# A nanobody against an archaeal ArsR family regulator

The starting design is a 114-residue nanobody modelled against an ArsR family transcriptional regulator from unclassified Candidatus Bathyarchaeota, with all three CDR loops touching the target.

Target sequence: MELDFVDRAILDNMQGSVGVSELADRTGFARTTVLMHLHRLERLGIVVHKKVFTGRRGRPRLLYKLKRPHPSITATANPILIEFKKLRHLCRFEKGRWCKKIKKKCTPKNCPFPIR

Starting nanobody: QVQLVESGGGLVQAEGSLRLSCLVSGDTFGILSWGWYRQAPGKQREFVARIYFTGSTDYADSVRGRFTISKDNSKKTLYLQMGSLQPEDTAVYYCRLGIYDSYWGQGTQVTVSS

The two are predicted to dock like this:
Amino acid sequence: MELDFVDRAILDNMQGSVGVSELADRTGFARTTVLMHLHRLERLGIVVHKKVFTGRRGRPRLLYKLKRPHPSITATANPILIEFKKLRHLCRFEKGRWCKKIKKKCTPKNCPFPIR
Amino acid sequence: QVQLVESGGGLVQAEGSLRLSCLVSGDTFGILSWGWYRQAPGKQREFVARIYFTGSTDYADSVRGRFTISKDNSKKTLYLQMGSLQPEDTAVYYCRLGIYDSYWGQGTQVTVSS
């Protein structure tokens, strides 16, 4: 099965063991998007999770990590820039063409992320 | 081709400061994080700090509070400001773009004398 753009974005922001909300913050994706793709990555055997109890009120947090290091990847060129249309469609900070991160309209000119 | 070139390493006295830079050249695409790793003689390469696509950061416990990672997307440059340096910080420091599909720089030597 081929990894899609969102899968790769999640994996490339997954340092250590990390929760869904942290990954959403790291990637800019909505939490539900991150969760759906994490479940897919688990089914593919690429990530694993563990339960961590963080307090007396006993709902554990799920922390995800890479199951194993990916084989060295050297040949595939991936631009650091992302097309604005792709980012806007997936961005958690965008609402009604407004950017909640910078408090300005969500436009290519205003976007604080590395776009093209 | 994507290339990462570190600079700013050198010899510094204990309690001193140093600023590392990593210039990314070539076309990269995606929602990538980038960070710093280091390898001391006889030890395995270890994580130091990472800045994620949206600007949030993460640090190894051994450097938290002393090191600051930052980036300038327009200059395609990653930085590591290292303060309160100790001899234990002596290592080759490597820039890494991505995690799953990653690129590595050649490394820059940092030596902290007592």

Numbering is sequential along each chain, not by an antibody scheme. CDR1 lies between the target's helical residues Phe5, Ala9, Asp12 and Asn13 and its stretch around Ile80. CDR2 gathers around target Arg26, while CDR3 hydrogen-bonds to target Asp12 and reaches a hydrophobic patch around Leu11 and Leu66.

Structures and the effects of changes alike come from computational prediction, not measurement. Each candidate is compared with the parent sequence, the best design up to that point.

## Candidate 1: I31L and W34R

In CDR1, Ile31 touches target Phe5, Ala9, Thr27, Phe29 and Ile82, and Trp34 rests on target Ile80. Built from the parent sequence, the I31L/W34R variant is predicted to be a far weaker binder. No reliable pose emerges. Placing a charge beside a hydrophobic surface may be costly, though the two changes cannot be separated.

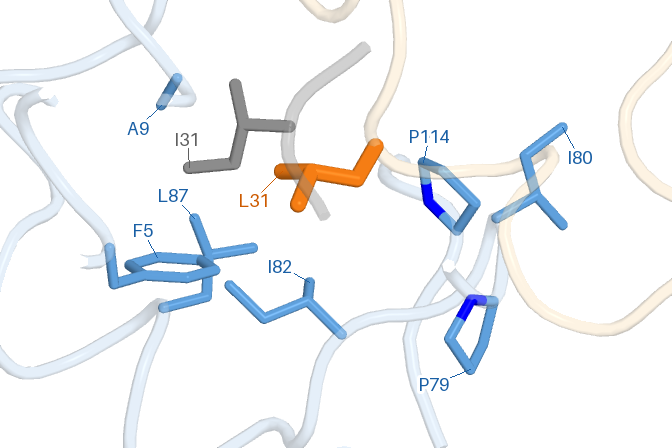
I31L overlaid on the parent pose, with the old side chain gray, the new one orange, and target residues including Phe5, Ala9 and Ile82 blue. Throughout, dashed lines are the polar contacts of just the one model drawn; a bond that most other predictions lack is treated as absent in the text.

## Candidate 2: F29L and Y100G

Binder Phe29 lies against target Pro79 and Leu81, and Tyr100 of CDR3 covers target Leu3, Leu11, Ile46, Leu66 and His70. The predicted affinity with F29L and Y100G trails far behind the parent's, and the binder's placement becomes uncertain. Glycine has no side chain to cover the hydrophobic patch, which probably contributes.

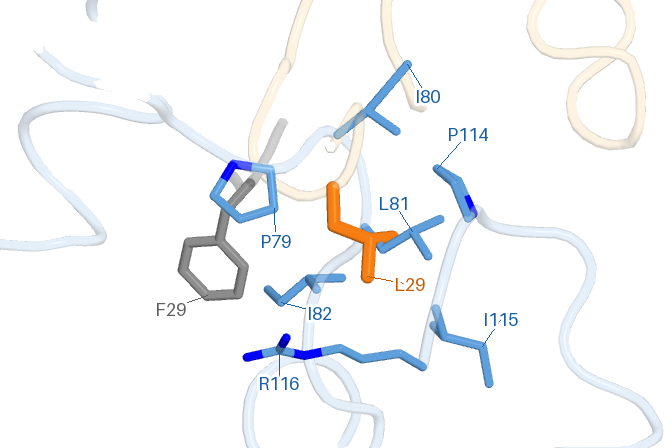
F29L overlaid on the parent pose, near target Pro79, Ile80 and Leu81.

## Candidate 3: D27W, D58N and Y100D

Binder Asp27 has no lasting contact, Asp58 in CDR2 forms a salt bridge with target Arg26, and Tyr100 covers the hydrophobic patch. Relative to the parent sequence, the three changes weaken the modelled association. Without a dependable pose, the removed salt bridge and a carboxylate facing leucines are only plausible causes.

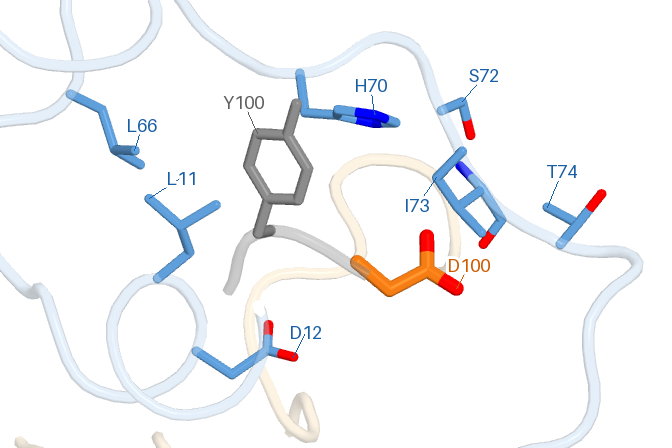
Y100D overlaid on the parent pose, near target Leu11, Leu66 and His70.

## Candidate 4: I31V, S33I and R50N

Binder Ile31 sits among hydrophobic residues, Ser33 hydrogen-bonds to the backbone of target Asp12, and Arg50 in CDR2 grazes target Gln15. For this variant, predicted affinity declines steeply, and no pose is secure. Isoleucine cannot supply serine's side-chain hydrogen bond, which may be part of the cost.

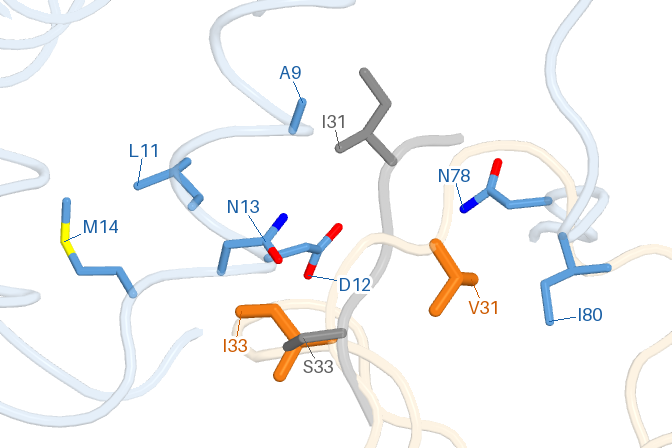
I31V and S33I overlaid on the parent pose, near target Ala9, Asp12 and Asn13.

## Candidate 5: Y52T

Tyr52 in CDR2 lies across target Asn13, Gln15 and Arg26, hydrogen-bonding to the last. Adding Y52T is expected to make binding much weaker. The complex is poorly defined, but threonine is probably too short to span these polar side chains as the ring does.

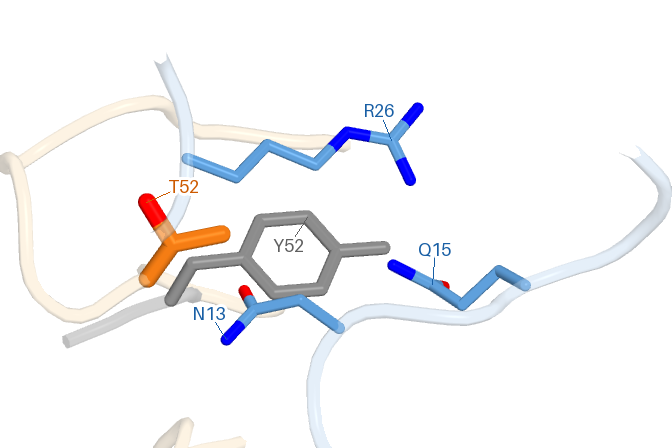
Y52T beside target Asn13, Gln15 and Arg26.

## Candidate 6: F29Y, F53K and D101Y

Binder Phe29 touches target Pro79 and Leu81, Phe53 in CDR2 meets target Leu87, Phe113 and Pro114, and Asp101 in CDR3 pairs with target Arg8. The triple variant is computed to be much the weaker binder, with no trustworthy placement. Lysine seems ill suited to the nonpolar surroundings of Phe53, although its effect is not isolated.

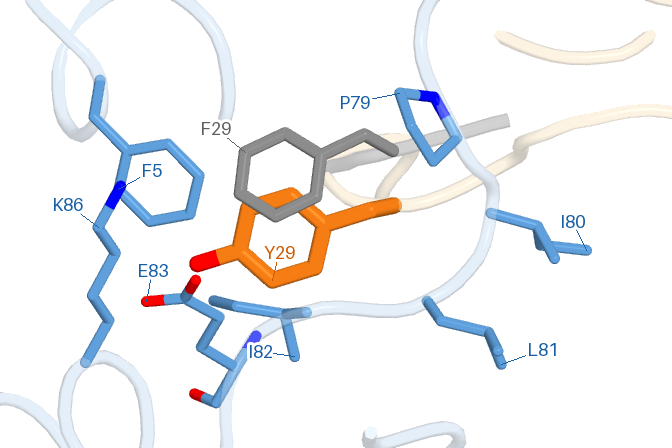
F29Y overlaid on the parent pose, near target Pro79, Ile80 and Leu81.

## Candidate 7: G30L, L32A and D101N

In CDR1, Gly30 makes a backbone hydrogen bond with target Pro79 and Leu32 touches target Asp12. Binder Asp101 forms its salt bridge with target Arg8. The predicted affinity conferred by these changes exceeds the parent's, and all three are carried forward.

Leu30 touches target Leu81 and Ile115, bonding to the latter's backbone, while Ala32 only brushes the surface. Asn101 gives up the salt bridge but keeps its backbone bond to target Asp12, and binder Phe29 loses its packing on target Pro79 and Leu81. Reduced bulk at position 32 may help CDR1 settle, but the credit cannot be divided.

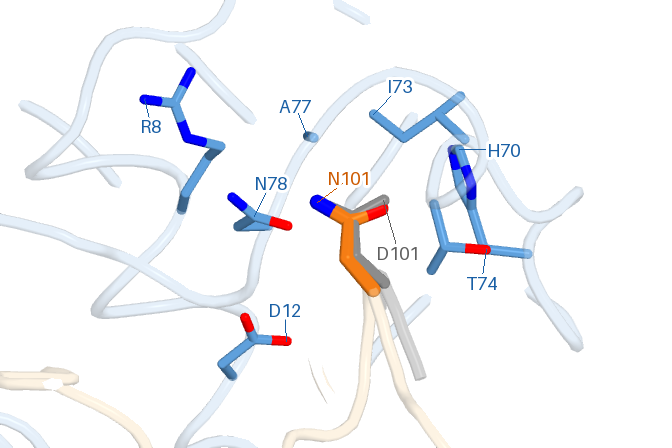
D101N near target Arg8, Asp12 and Ile73.

## Candidate 8: Y52R, D58N and N101Y

Binder Tyr52 and Asp58 both engage target Arg26, and the Asn101 backbone bonds to target Asp12. Relative to the new parent sequence, these changes greatly weaken the predicted association and leave the pose unresolved. Adding a positive charge and removing a negative one near Arg26 probably creates repulsion.

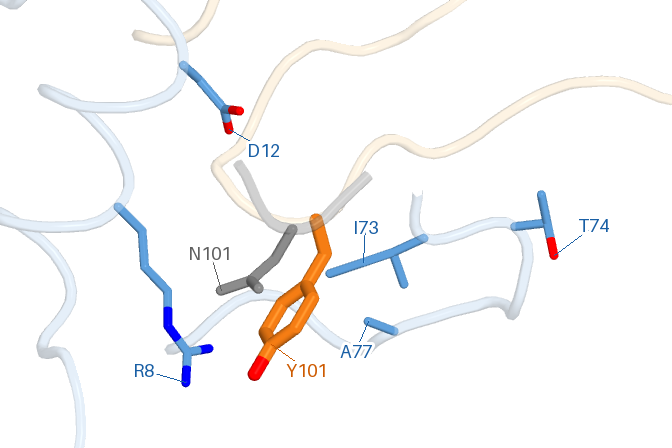
N101Y near target Arg8, Asp12 and Thr74.

## Candidate 9: I31A

Binder Ile31 now touches target Ala9 and Ile80, sharing a backbone hydrogen bond with the latter. For the I31A variant, predicted affinity improves, and it becomes the parent sequence.

Ala31 touches target Phe5 and bonds through its backbone to target Asn13, while binder Phe29 now lies on target Phe5, Arg8 and Ala9. Removing the branched side chain may let the loop sit better against this helix.

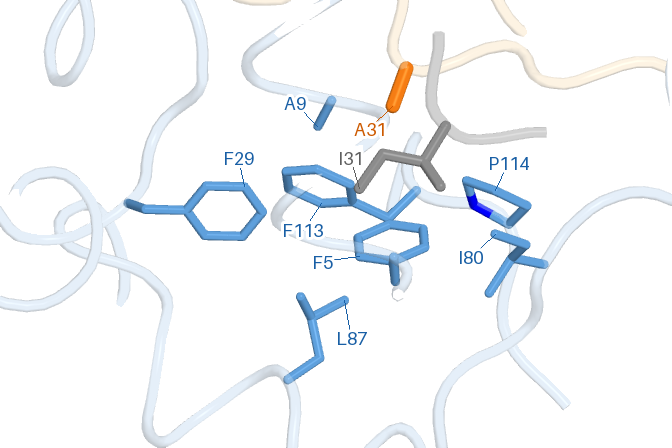
I31A near target Phe5, Ala9 and Ile80.

## Candidate 10: A32V

Binder Ala32 rests on target Asp12. Adding A32V is predicted to make binding far weaker. Valine touches the same residue, so the contacts do not explain the loss, though there may be little room for branching here.

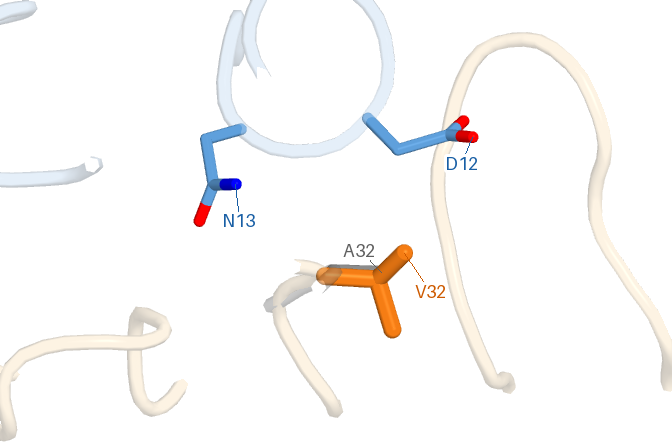
A32V beside target Asp12 and Asn13.

## Candidate 11: L30G, D58E and N101S

In the current parent, Leu30 has no persistent contact, Asp58 only grazes target Arg26, and Asn101 bonds through its backbone to target Asp12. The variant is predicted to bind about as strongly, and the parent stays.

Gly30 skims the surface, and Ser101 preserves the backbone bond. Glu58 forms a salt bridge with target Arg26 but also approaches target Glu22, so attraction and repulsion may cancel.

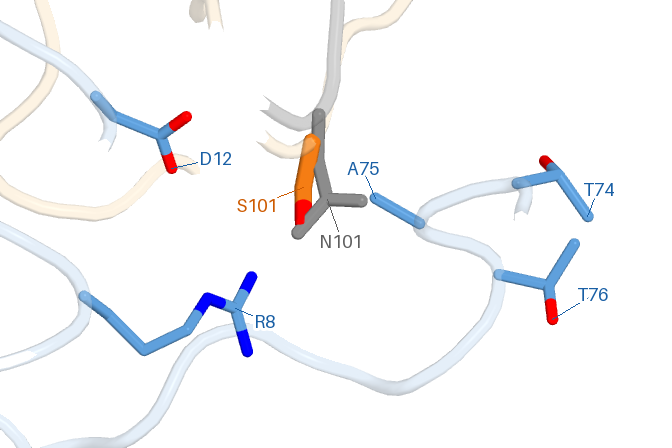
N101S near target Arg8, Asp12 and Thr74.

## Candidate 12: F29D, R96D and S102N

Binder Phe29 covers target Phe5, Arg8 and Ala9. In CDR3, Arg96 has no regular partner and Ser102 brushes target Ile73 and Thr74. The computed affinity with these changes falls far short of the parent's.

The binder shifts, its new residues make glancing contact at most, and Tyr100 no longer rests on target His70. Losing the ring against the helix is a likely contributor.

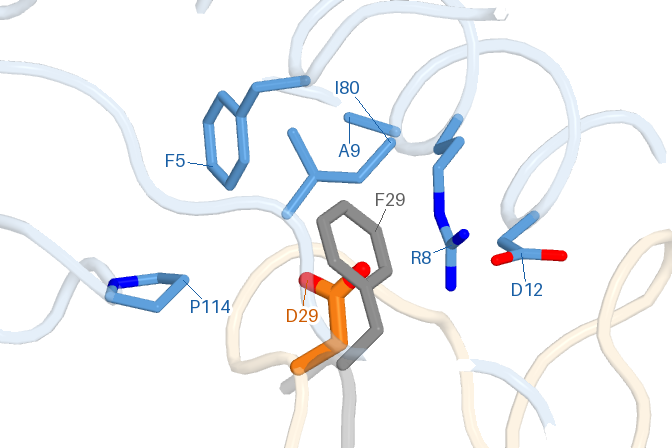
F29D near target Phe5, Arg8, Ala9 and Pro114.

## Candidate 13: F29E and Y100E

Binder Phe29 lies on the helix, and Tyr100 on target Leu11, Ile46, Leu66 and His70. Replacing both with glutamate sharply weakens the modelled association, and no credible pose remains. These largely nonpolar sites probably offer too little to repay stripping water from carboxylates.

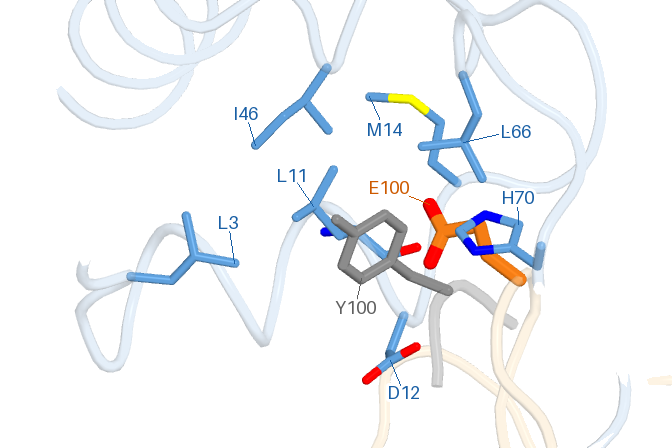
Y100E overlaid on the parent pose, near target Leu11, Ile46 and Leu66.

## Candidate 14: Y100N

Here the binder's Tyr100, on the hydrophobic patch, changes alone. For the Y100N variant, predicted affinity declines. Asparagine bonds to the backbone of target Leu11 and touches Ile73, but no longer reaches Ile46 or Leu66. The new hydrogen bond apparently cannot replace the ring's broad packing.

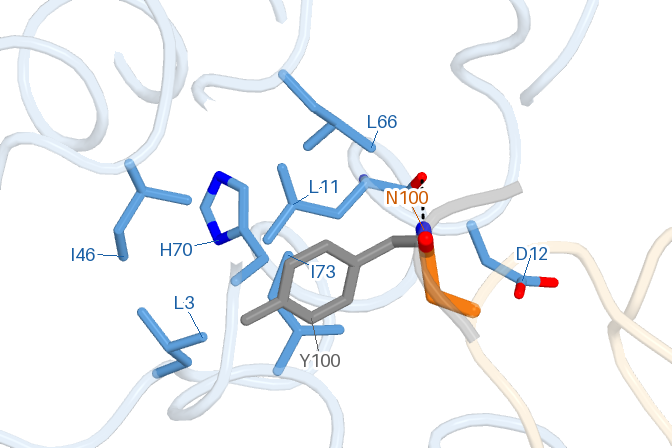
Y100N near target Leu11, Leu66 and Ile73.

## Candidate 15: A32L and S102D

Binder Ala32 sits on target Asp12, and Ser102 lightly touches target Ile73 and Thr74. Adding A32L and S102D is expected to make binding much weaker.

Leu32 reaches target Ala9, Ile80 and Pro114, and Asp102 finds no stable partner. In CDR2, Phe53 and Thr54 lose backbone bonds to target Asn13 and Arg26, respectively, suggesting that the added bulk props the interface apart.

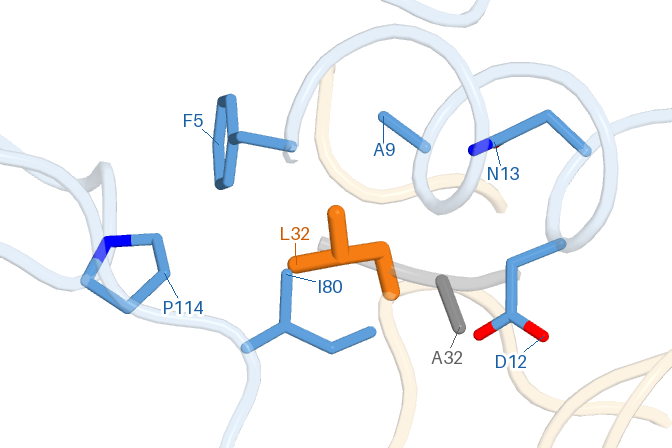
A32L near target Ala9, Ile80 and Pro114.

## Candidate 16: A32L, D58S and S102N

Binder Ala32, on target Asp12, now changes alongside the marginally engaged Asp58 and Ser102. The resulting variant is the weaker binder in the prediction.

The pose moves, Leu32 packs widely, and Ser58 bonds to target Arg26. Although CDR1 gains backbone bonds, the same CDR2 bonds disappear, as does the one from Tyr100 to target Asp12. The recurrence points to leucine without proving it responsible.

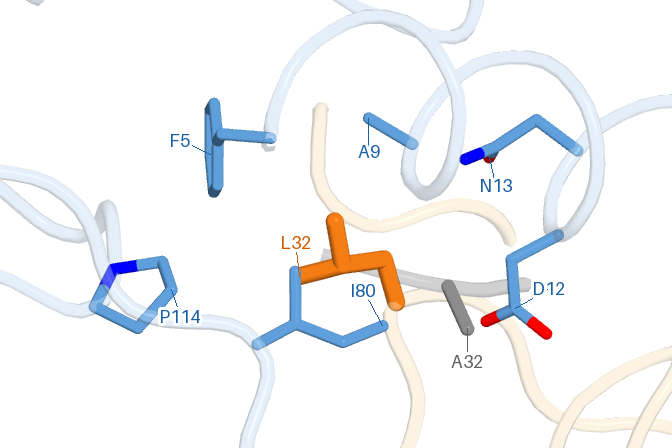
A32L near target Phe5, Ala9 and Asp12.

## Candidate 17: A31W and Y100W

Binder Ala31 touches target Phe5, and Tyr100 covers target Leu11, Ile46, Leu66 and His70. The predicted affinity conferred by the two tryptophans exceeds the parent's, and both are carried forward.

In a shifted pose, Trp31 contacts target Phe5, Ala9, Phe29, Ile82, Leu87, Phe113 and Pro114. It keeps the backbone bond to target Asn13 and adds a side-chain bond to the backbone of Thr27. Trp100 covers target Leu3, Leu11, Leu66 and Ile73. Filling the hydrophobic pocket around position 31 plausibly helps, but neither change is tested alone.

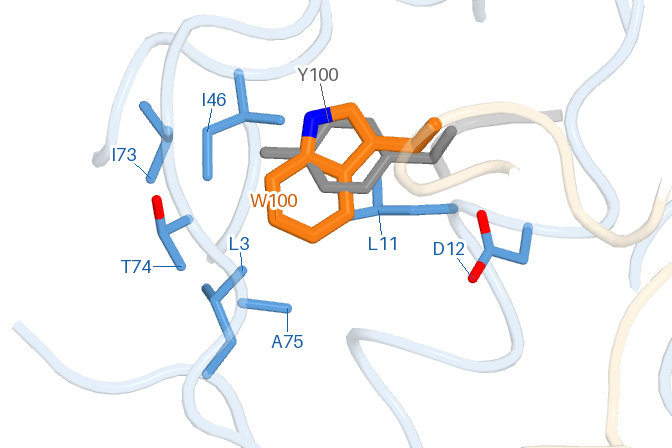
Y100W near target Leu3, Leu11 and Ile73.

## Candidate 18: Y52F

Binder Tyr52 still spans target Asn13, Gln15 and Arg26, with its hydroxyl bonded to Arg26. Y52F leaves the predicted association essentially unaltered, and the parent sequence is retained. Phenylalanine preserves the packing, although the hydroxyl's bond is lost, as is the side-chain bond from binder Ser33 to target Asp12. Together with Y52T, this suggests that the ring is what matters.

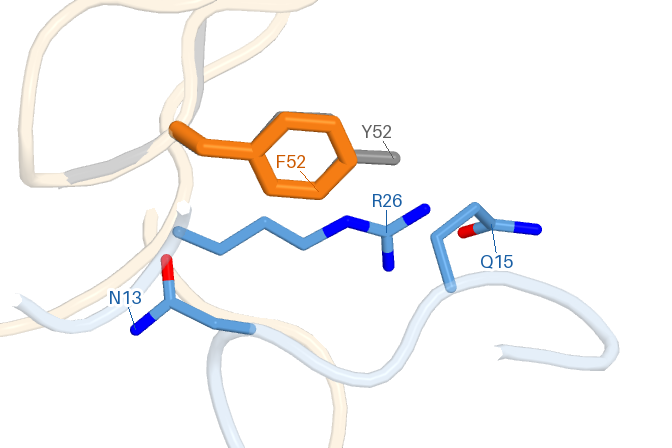
Y52F beside target Asn13, Gln15 and Arg26.

## Candidate 19: T28I, Y52F and G98V

Thr28 in CDR1 grazes target Ile80, Tyr52 lies against target Arg26, and Gly98 in CDR3 just reaches target Asp12. For this variant, predicted affinity drops greatly, with no well-defined complex. Since Y52F alone is tolerated, suspicion falls on the other changes or the combination. Valine may crowd target Asp12.

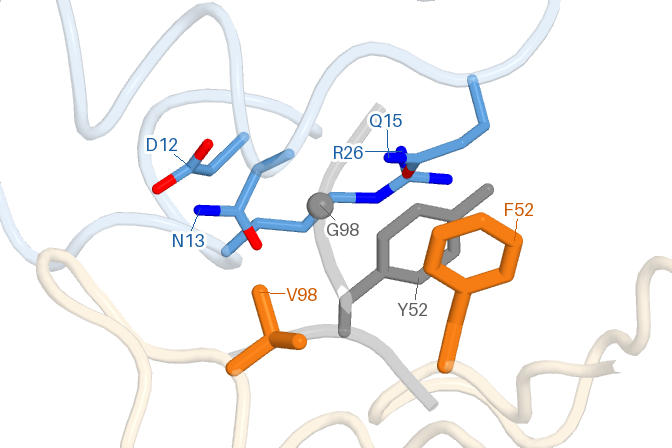
Y52F and G98V overlaid on the parent pose, near target Asp12, Asn13, Gln15 and Arg26.

## The resulting design and the target's preferences

Candidate 17 is the best overall and is predicted to bind far better than the starting design. It carries G30L, I31W, L32A, Y100W and D101N.

Final nanobody: QVQLVESGGGLVQAEGSLRLSCLVSGDTFLWASWGWYRQAPGKQREFVARIYFTGSTDYADSVRGRFTISKDNSKKTLYLQMGSLQPEDTAVYYCRLGIWNSYWGQGTQVTVSS

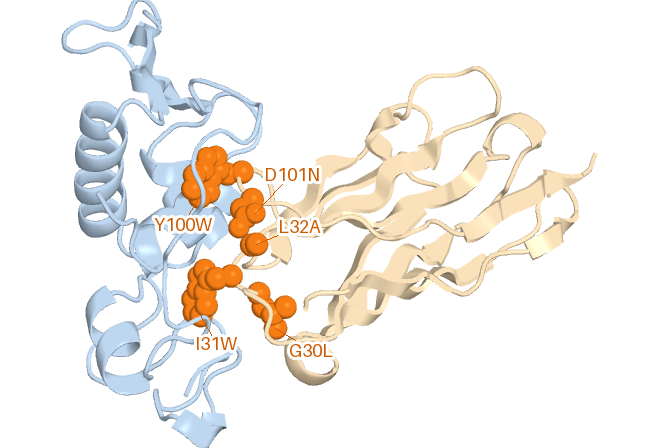
The final complex, with the target pale blue, the binder pale orange and side chains that differ from the start as orange spheres.

The predictions favor aromatic packing around a core of backbone hydrogen bonds. Binder residues 33 and 99 to 101 hold target Asp12, residues 31, 33 and 53 hold target Asn13, and residues 53 and 54 hold target Arg26.

Around that core, the favored binder has a large aromatic residue at 100 for the leucine-rich patch, and tyrosine or phenylalanine at 52. Position 31 does better with alanine than isoleucine yet accommodates tryptophan, so shape seems to count for more than size. Position 32 does best with a small alanine. Binder Phe29, Ser33, Phe53 and Gly98 appear worth keeping, on the evidence of combined changes only, while positions 30, 58 and 101 allow some variation.

The predictions disfavor charges on the hydrophobic patches, added positive charge near target Arg26, and extra bulk beside target Asp12, where new packing may come at the expense of the backbone bonds.